Engineer: What is the target, and what does the binder start from?

Analyst: The target is an SDR family oxidoreductase from Alphaproteobacteria, and the chain shown may be only one domain of it. The binder is a nanobody of 123 residues, numbered straight along the chain rather than by an antibody scheme.

Target sequence: MPPCAALRASAYGVSKAALIQLTRNLAVEWGPSGIRVNSIAPGLIKTEFARELWEDPEWLEKIENRTPLRRIGTPEDIAGVALFLASDASAYVTGQVIVADGGELIS
Starting nanobody: QVQLQESGGGLVQAGGSLRVSCAASGRPLSLYTTAWFRQAPGKEREFLAAMLTDAILAYGDSVRGRFTISRDYAKNSVDLQLDGLRPEDTAVYYCAAIGRGSGSIRPGDYDYWGQGTQVTVSS

This is the structural model for those sequences.
């Protein structure tokens, strides 16, 4: 495996780790001021910009088969998580990255 | 240089809703941390919510789940939905921005500010 390919895989993982750590750091720093800090990590979302991908039936079938919820996500799925994080229902939630990917990451 | 313009303020009855918008010209707001503050007469500017790095959402607890921050890429704006408004929410609402990779709850740390939009909530 060439070193560049391994670094690219590690950079993707580091980028996610950096988001997690930054979210945690800000939550700790701003919590005493009454400010909650959270992030959303969406999976694959059906958008107009990704139309060429999700219109490919072979690609879509592979994604759906490996996603526990058996579907690609929508903007509405992500908006619901954002609403939860803005609301009193999450009043004790801070420093968290909410993965909204239909379970794909753990499958 | 980014220039910010707030809109959407006005007079509303208690219990009502407004959407205030922070539109930018010159640069895409996705290059910035964008925050909403408000200032009631005789008071200091109060942090309400911020969108950092497009993925991180920060909310103050003074508005207790009544305000929701969001981005509109088509309008190059960061909006704040104000629900369940009360007379105590009467204030000038300000949008502020600072380069992406920075962020603060303190007004003095922000480089760019809009002129503000007045929200008045009658009882």
């Amino acid at each position: 495996m060439p070193p560049c390919a391994a670094l690219r895989a590690s950079a993707y993982g580091v980028s996610k780790a950096a988001l997690i750590q930054l979210t945690r750091n800000l939550a700790v720093e701003w919590g005493p001021s009454g400010i909650r800090v959270n992030s959303i990590a969406p999976g694959l979302i059906k958008t107009e910009f990704a139309r060429e991908l999700w219109e490919d039936p072979e690609w879509l079938e592979k994604i759906e088969n490996r996603t526990p919820l058996r579907r690609i996500g929508t903007p509405e799925d992500i908006a619901g998580v954002a609403l939860f994080l803005a609301s009193d229902a999450s009043a004790y939630v801070t420093g968290q990255v909410i993965v909204a990917d239909g379970g794909e990451l753990i499958s | 240089q980014v220039q910010l313009q707030e809109s959407g303020g006005g007079l509303v009855q208690a219990g009502g809703s407004l959407r205030v918008s922070c539109a930018a010209s010159g640069r895409p707001l996705s290059l910035y941390t964008t925050a909403w503050f408000r200032q009631a007469p005789g008071k200091e500017r109060e942090f309400l919510a911020a969108m950092l790095t497009d993925a991180i959402l920060a909310y103050g607890d003074s508005v207790r789940g009544r305000f929701t921050i969001s981005r509109d890429y088509a309008k190059n704006s960061v909006d704040l939905q104000l629900d369940g408004l009360r007379p105590e929410d009467t204030a000038v609402y300000y949008c502020a921005a600072i380069g992406r990779g920075s962020g603060s709850i303190r007004p003095g740390d922000y480089d760019y500010w809009g002129q503000g939009t007045q929200v008045t909530v009658s009882s």

Engineer: How does the starting design sit?

Analyst: Its second loop, CDR2, runs along a target strand. The backbones of binder residues Leu57, Tyr59 and Asp61 hydrogen-bond with those of target residues Asn38, Arg36 and Gly34. Around that seam, binder Ile56 rests on the target's Leu19, Leu22 and Leu26, Ala55 on Leu19, and Tyr59 on Ala86. Leu52 and Ala58, with Ile105 from CDR3, meet the target's Trp30. Framework Phe47 covers Ile35, and Thr68 touches Ala86.

Engineer: How firm is all this?

Analyst: Both the structures and the binding outcomes are model predictions, so experiments could show something different. The starting design is the first reference, and a mutant replaces it only if it is predicted to bind better.

Engineer: Take the mutant with Ile56Val, Leu57Phe and Tyr59Leu in CDR2 and Ser104Thr in CDR3. How does it fare?

Analyst: It comes out far behind in the prediction, so the reference stays. The model no longer settles on a placement for any of the four residues. Before the edits, Ile56 fills a greasy patch, Leu57 and Tyr59 pair with the target strand, and Ser104 only grazes Trp30. Valine and leucine are smaller than what they replace, which may leave gaps, but four edits together can't be separated.

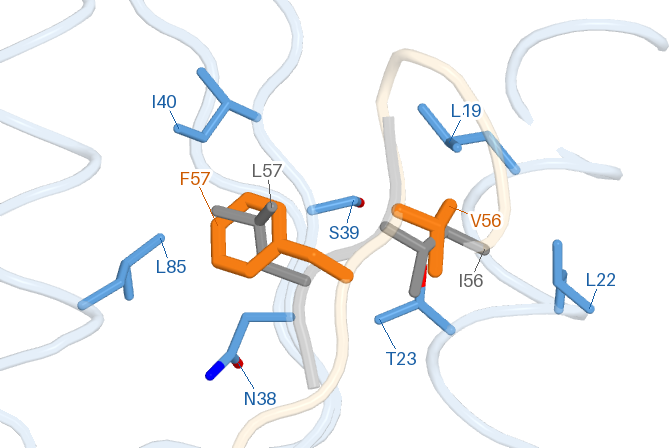
Close-up of Ile56Val and Leu57Phe, with the old side chains gray, the new ones orange, and target residues including Leu19, Leu22, Asn38 and Ile40 blue. Throughout, dashed lines are the polar contacts of just the one model drawn; only those that persist from model to model count as bonds in the text.

Engineer: Next is Ala58Tyr alone, in CDR2. What does the larger residue do?

Analyst: This edit is predicted to be very harmful, and the reference is unchanged. Ala58 sits against the target's Trp30, while Tyr58 has no dependable position at all. A likely reason is size: a full aromatic ring may not fit where a single methyl group did.

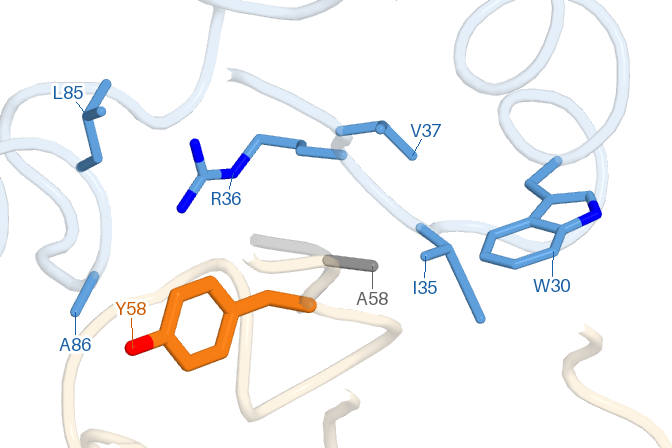
Close-up of Ala58Tyr, laid onto the earlier design's pose, with target residues including Trp30, Ile35 and Arg36.

Engineer: And Ile56Met, one position from the middle of that strand pairing?

Analyst: Met56 makes a much poorer predicted binder, so Ile56 remains. The isoleucine packs against the target's Leu19, Leu22 and Leu26; with methionine, the predicted complex loses its definition. Both are greasy, so polarity isn't the issue. Methionine's longer, more flexible chain may simply fill the patch less well.

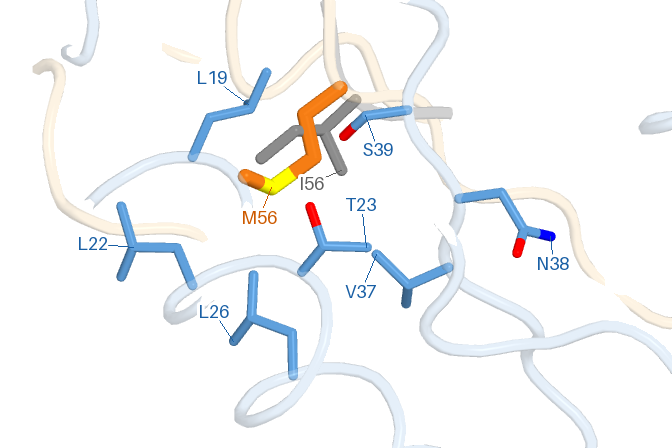
Close-up of Ile56Met, with target residues including Leu19, Leu22 and Leu26.

Engineer: What about Ile56Val with nothing else changed?

Analyst: By the score it is far inferior, and the reference holds. Here the valine edit stands alone, so the harm belongs to it. The three leucine contacts of Ile56 have no reliable counterpart in the mutant. Valine has one carbon fewer than isoleucine, and the inference is that the patch needs that extra reach.

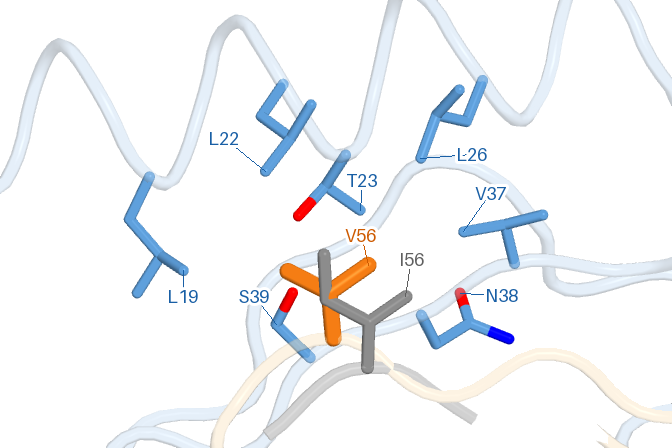
Close-up of Ile56Val, with target residues including Leu19, Leu22 and Leu26.

Engineer: Leu57Met, then, at the neighbouring position?

Analyst: Again the prediction is strongly unfavorable, and Leu57 is kept. In the reference, Leu57 contributes a backbone-to-backbone hydrogen bond with the target's Asn38, and the mutant's pose is too uncertain to show whether it survives. Methionine has a backbone able to make the same bond, so the contacts don't explain the size of this loss.

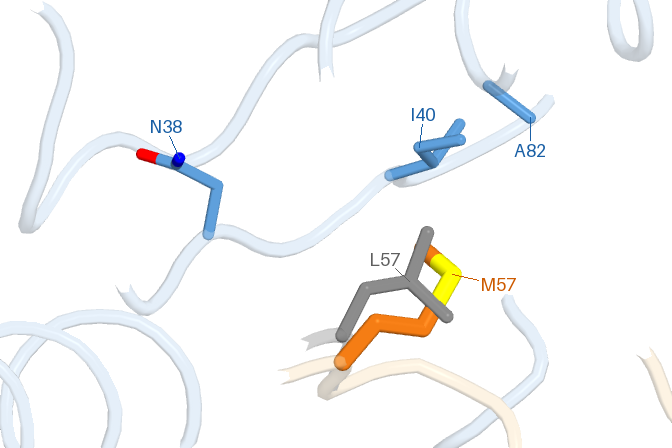
Close-up of Leu57Met, with target residues Asn38, Ile40 and Ala82.

Engineer: Consider a mutant with four edits: Ala55Thr, Leu57Lys and Ala58Trp in CDR2, and Ser104Leu in CDR3.

Analyst: It is predicted to be much worse than the reference, which stands. Ala55 had rested on Leu19, Leu57 had paired with Asn38, Ala58 had met Trp30, and Ser104 had made only slight contact with Trp30. None of the replacements is placed with confidence. Trp58 is bulkier still than the tyrosine that failed there alone, so crowding is a plausible part of the problem, though the other three edits may share the blame.

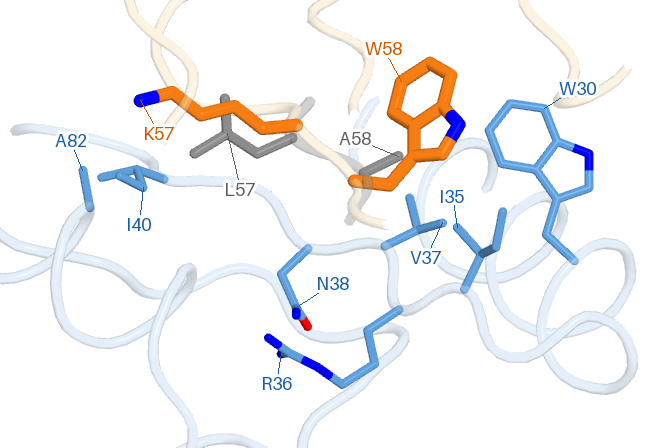
Close-up of Ala58Trp and Leu57Lys, laid onto the earlier design's pose, with target residues including Trp30, Asn38 and Ile40.

Engineer: Over in CDR3, what does Ile105Phe do?

Analyst: This mutant comes out ahead in the prediction, by a plain margin, and becomes the new reference. Ile105 touches only the target's Trp30; Phe105 keeps that contact and adds Ser33 and Ile35. The probable benefit is a larger, greasy aromatic surface that covers more of the target.

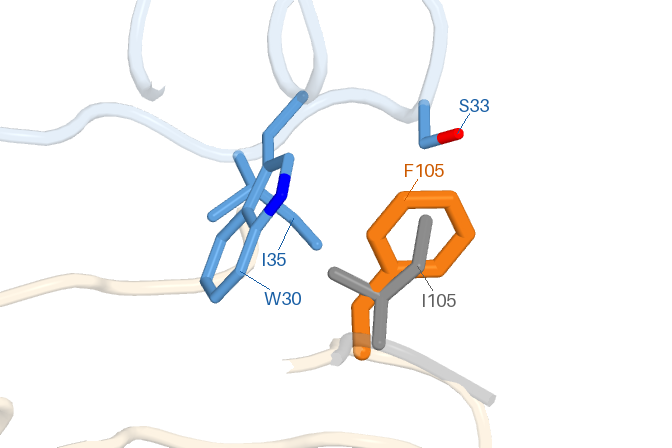
Close-up of Ile105Phe, with target residues Trp30, Ser33 and Ile35.

Engineer: With Phe105 in place, how does Tyr59Phe in CDR2 do?

Analyst: It is the better predicted binder, again plainly, so Phe59 joins the reference. Both residues keep the backbone pairing with the target's Arg36 and the packing on Leu85 and Ala86. Nearby, Asp61 stops packing on Gly34, and Thr68 shifts from Ala86 to Leu83. What the edit removes is a hydroxyl with no listed partner; sparing the cost of burying that polar group beside greasy residues may be the gain.

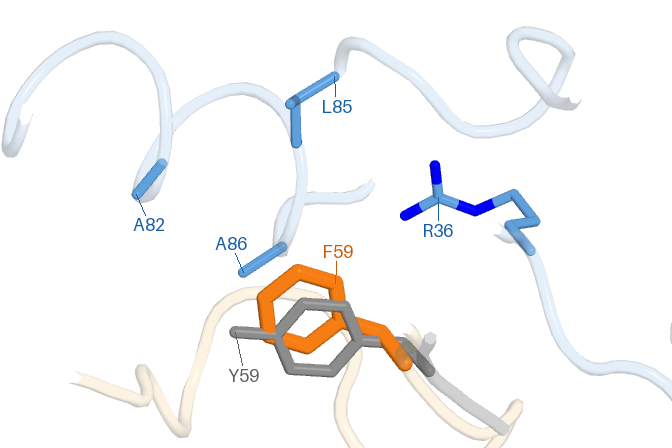
Close-up of Tyr59Phe, with target residues Arg36, Ala82, Leu85 and Ala86.

Engineer: Now Leu57Tyr, where methionine and lysine have already been tried.

Analyst: The edit is predicted to be harmless, roughly level with the reference, and it isn't carried forward. Tyr57 retains the backbone hydrogen bond with Asn38 but exchanges packing on the target's Ala82 for packing on Ile40. One greasy contact for another is consistent with an even result.

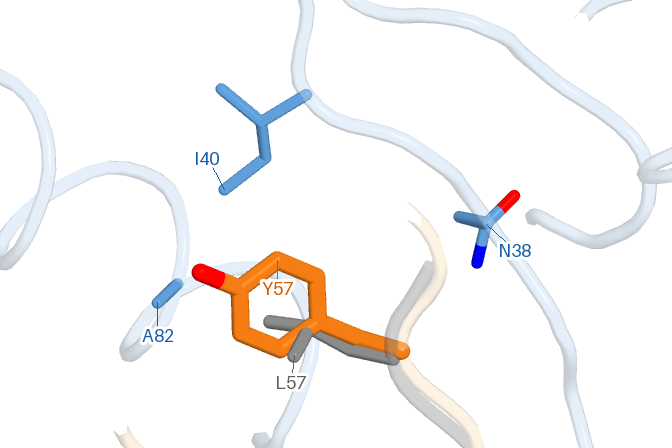
Close-up of Leu57Tyr, with target residues Asn38, Ile40 and Ala82.

Engineer: Gly103Leu puts a side chain on a CDR3 glycine. What follows?

Analyst: A far poorer predicted binder, so Gly103 stays. Oddly, the modelled contacts improve: Gly103 only brushes Trp30, whereas Leu103 packs on the target's Leu26 and its backbone hydrogen-bonds to Trp30. The contacts therefore don't account for the loss. Glycine is uniquely flexible, and losing that freedom might strain the loop, but that is only an inference.

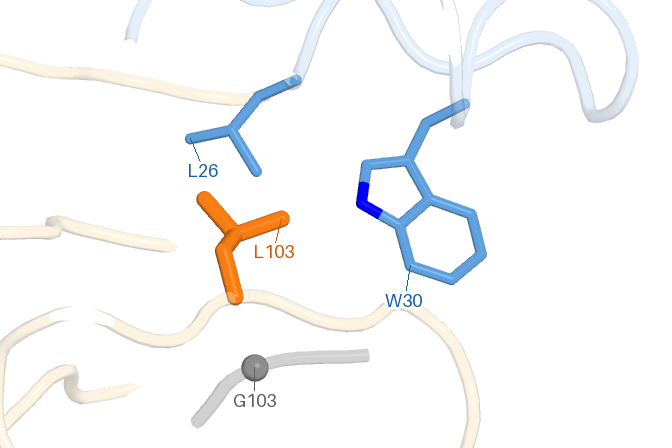
Close-up of Gly103Leu, with target residues Leu26 and Trp30.

Engineer: What happens with Ala55Ser and Ala58Ile in CDR2 plus Ser104Phe and Phe105Tyr in CDR3?

Analyst: The combination is predicted to be highly damaging, and the reference survives intact. It gives up well-defined contacts: Ala55 on Leu19 with a backbone pairing to Ile40, Ala58 on Trp30, and Phe105 across Trp30, Ser33 and Ile35. The model gives no trustworthy arrangement for their replacements, or for Phe104. Ile58 is again larger than alanine, which fits the idea of a tight spot, but no single edit can be held responsible.

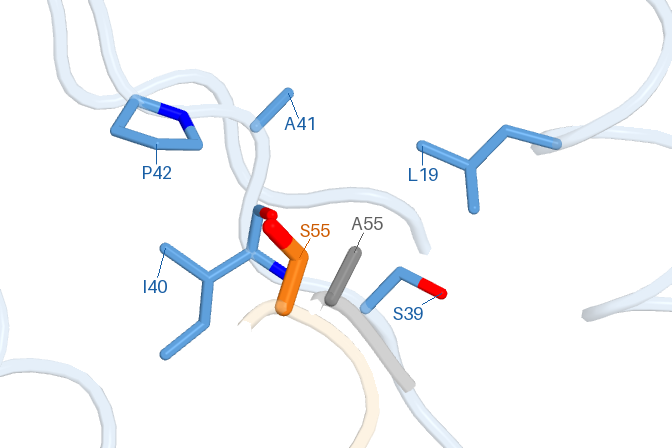
Close-up of Ala55Ser, laid onto the earlier design's pose, with target residues including Leu19, Ile40 and Pro42.

Engineer: Ala55Phe goes the other way in size. Does it matter?

Analyst: It makes almost no difference by the score, and the reference keeps Ala55. Phe55 still packs on Leu19 and pairs backbone-to-backbone with Ile40, and it adds contact with the target's Pro42. So there is room here for a large aromatic ring, although the extra contact brings no predicted gain by itself.

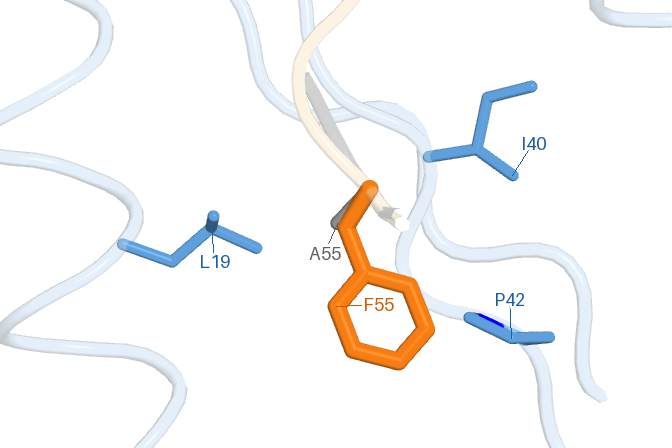
Close-up of Ala55Phe, with target residues Leu19, Ile40 and Pro42.

Engineer: Suppose Ala55Phe and Leu57Tyr are joined by Leu52Val, also in CDR2, and Ile98Leu in CDR3.

Analyst: Together they are superior by the score, by a plain margin, and this mutant is the new reference. Phe55 now packs on the target's Tyr12 as well as Leu19 and Pro42, and Tyr57 packs on both Ile40 and Ala82. Both backbone pairings persist. Val52 keeps Leu26 but loses Trp30, and residue 98 has no steady target contact before or after. The two aromatics may work better side by side, since each was neutral alone, but Leu52Val and Ile98Leu have no separate test, so the credit stays shared.

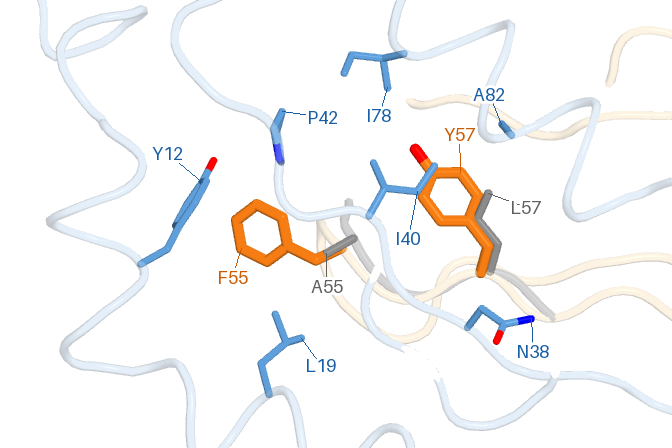
Close-up of Ala55Phe and Leu57Tyr, with target residues including Tyr12, Leu19, Ile40, Pro42 and Ala82.

Engineer: From that design, try Val52Leu, Phe55Asp, Tyr57Leu and Phe59Tyr, all in CDR2.

Analyst: That mutant falls far behind in the prediction, leaving the reference as it is. Leu52 regains Trp30, and residues 57 and 59 keep their backbone pairings, but Leu57 loses its packing on Ile40 and Ala82. Asp55 merely skims Asn38, Ser39 and Ile40, having lost Tyr12, Leu19, Pro42 and the backbone bond. Ile56 also lets go of Ser39. Leu52, Leu57 and Tyr59 all appeared in earlier references, so the charged aspartate at a greasy site is the likeliest culprit, though it isn't isolated.

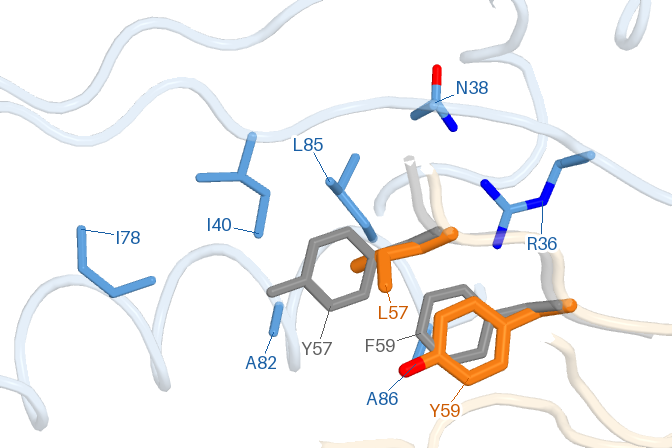
Close-up of Phe59Tyr and Tyr57Leu, with target residues including Arg36, Asn38, Ile40, Ala82 and Leu85.

Engineer: How about Ser102Val, in CDR3?

Analyst: No real change is predicted, so Ser102 remains. The serine has a marginal contact with Leu26, while Val102 packs on the target's Leu22. Swapping a small polar residue for a small greasy one is tolerated here, but the new contact earns nothing visible.

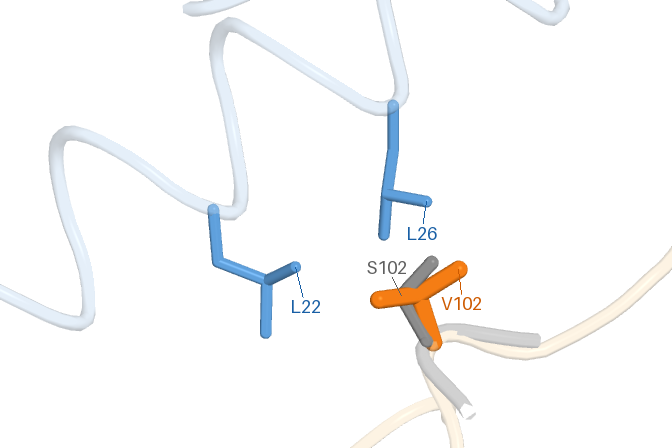
Close-up of Ser102Val, with target residues Leu22 and Leu26.

Engineer: Next, Ile56Arg and Tyr57Asn in CDR2 with Ser102Gly and Phe105Leu in CDR3.

Analyst: The set is predicted to be severely harmful, and none of it is kept. Ile56 had packed on Leu19, Leu22 and Ser39, Tyr57 on Ile40 and Ala82, and Phe105 on Trp30, Ser33 and Ile35; Ser102 had done little. The mutant has no credible pose to compare. A charged arginine facing two leucines is an obvious mismatch, yet the other edits could contribute too.

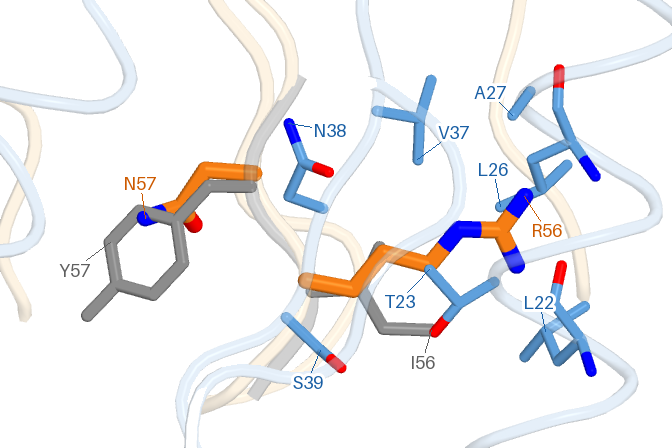
Close-up of Ile56Arg and Tyr57Asn, laid onto the earlier design's pose, with target residues including Leu22, Leu26, Asn38 and Ser39.

Engineer: And Ala58Arg with Phe59Leu in CDR2, plus Ser102Ile and Ser104Lys in CDR3?

Analyst: It is a markedly inferior design by the score, and the reference doesn't move. Ala58's contact with Trp30 and Phe59's packing on Leu85 and Ala86 can't be traced in the mutant, nor can Phe59's pairing with Arg36. The two serines had only light contacts to lose. Arg58 is both long and charged where only alanine has served, a reasonable suspect among four inseparable edits.

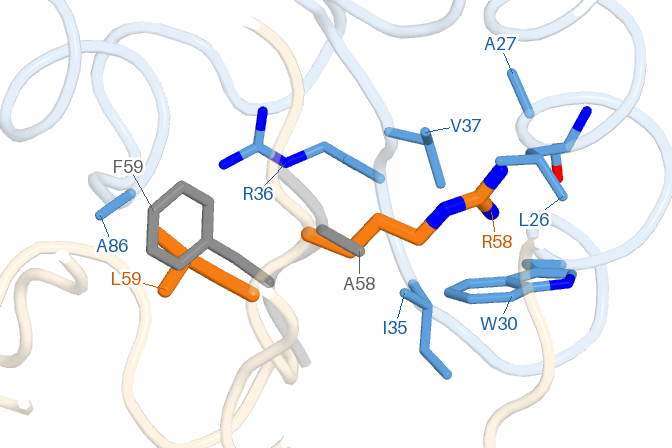
Close-up of Phe59Leu and Ala58Arg, laid onto the earlier design's pose, with target residues including Trp30, Arg36 and Ala86.

Engineer: Does Ile56Tyr, made alone, benefit from an aromatic ring as position 55 might?

Analyst: No, it is a much poorer predicted binder, and Ile56 stays. The isoleucine's packing on the target's Leu19, Leu22 and Ser39 gives way to a pose the model can't pin down. Tyrosine is larger and carries a polar hydroxyl, so it probably suits this greasy patch badly.

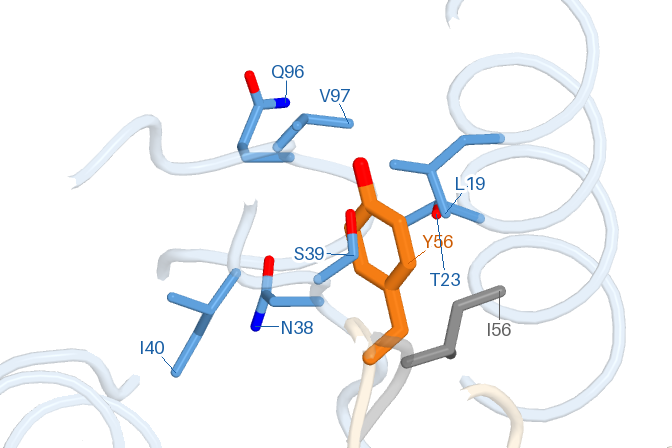
Close-up of Ile56Tyr, laid onto the earlier design's pose, with target residues including Leu19, Asn38, Ser39 and Ile40.

Engineer: What of Thr53Ile and Tyr57Arg in CDR2 with Gly103Ile and Ser104Arg in CDR3?

Analyst: The prediction puts it far below the reference, which is retained. Tyr57 had both its Asn38 pairing and its packing on Ile40 and Ala82; Thr53, Gly103 and Ser104 had only fleeting contacts, with Leu22 for the first and Trp30 for the others. No replacement is confidently positioned. Gly103 also fared badly as leucine, so a side chain there may be part of the trouble, but the edits can't be untangled.

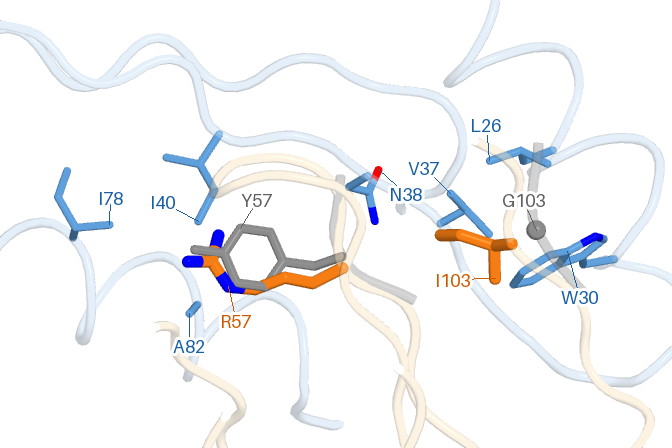
Close-up of Tyr57Arg and Gly103Ile, laid onto the earlier design's pose, with target residues including Trp30, Asn38, Ile40 and Ala82.

Engineer: Which design is best overall, then?

Analyst: The reference that gained Val52, Phe55, Tyr57 and Leu98 together, on top of Phe105 and Phe59. It is predicted to be far better than the starting design, with a confident interface.

Best design: QVQLQESGGGLVQAGGSLRVSCAASGRPLSLYTTAWFRQAPGKEREFLAAMVTDFIYAFGDSVRGRFTISRDYAKNSVDLQLDGLRPEDTAVYYCAALGRGSGSFRPGDYDYWGQGTQVTVSS

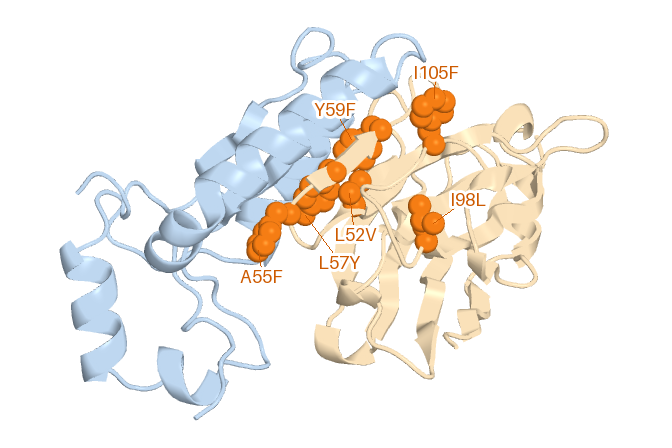
The whole final complex, with the target pale blue, the binder pale orange, and the side chains that differ from the start shown as orange spheres.

Engineer: So what does this target want from a binder?

Analyst: The predictions favor a CDR2 that pairs along the target strand, with residues 55, 57, 59 and 61 bonding by backbone to Ile40, Asn38, Arg36 and Gly34. Between them, position 56 wants isoleucine: valine, methionine and tyrosine each failed alone, and arginine failed in company. Position 58 wants to stay small against Trp30; tyrosine failed alone, and every larger residue tried in combination went the same way.

Engineer: And the positions that changed?

Analyst: Position 59 favors phenylalanine over tyrosine, and leucine appeared only in failing combinations. Position 105 favors phenylalanine over isoleucine for its reach across Trp30, Ser33 and Ile35; tyrosine and leucine there were never tested alone. Positions 55 and 57 accept large aromatics, which may help most as a pair. Methionine at 57 is predicted to be harmful for reasons the contacts don't show.

Engineer: What should a designer avoid?

Analyst: Charge in the greasy CDR2 patch is a poor bet, although every charged edit came with others. Leave Gly103 alone, since leucine there hurts even while adding contacts. Position 102 tolerates valine but gains nothing, and position 104 remains unresolved because it changed only in groups. In the framework, Phe47 on Ile35 and Arg64's salt bridge with the target's Asp88 are worth preserving as part of the final predicted interface, though neither was tested by an edit.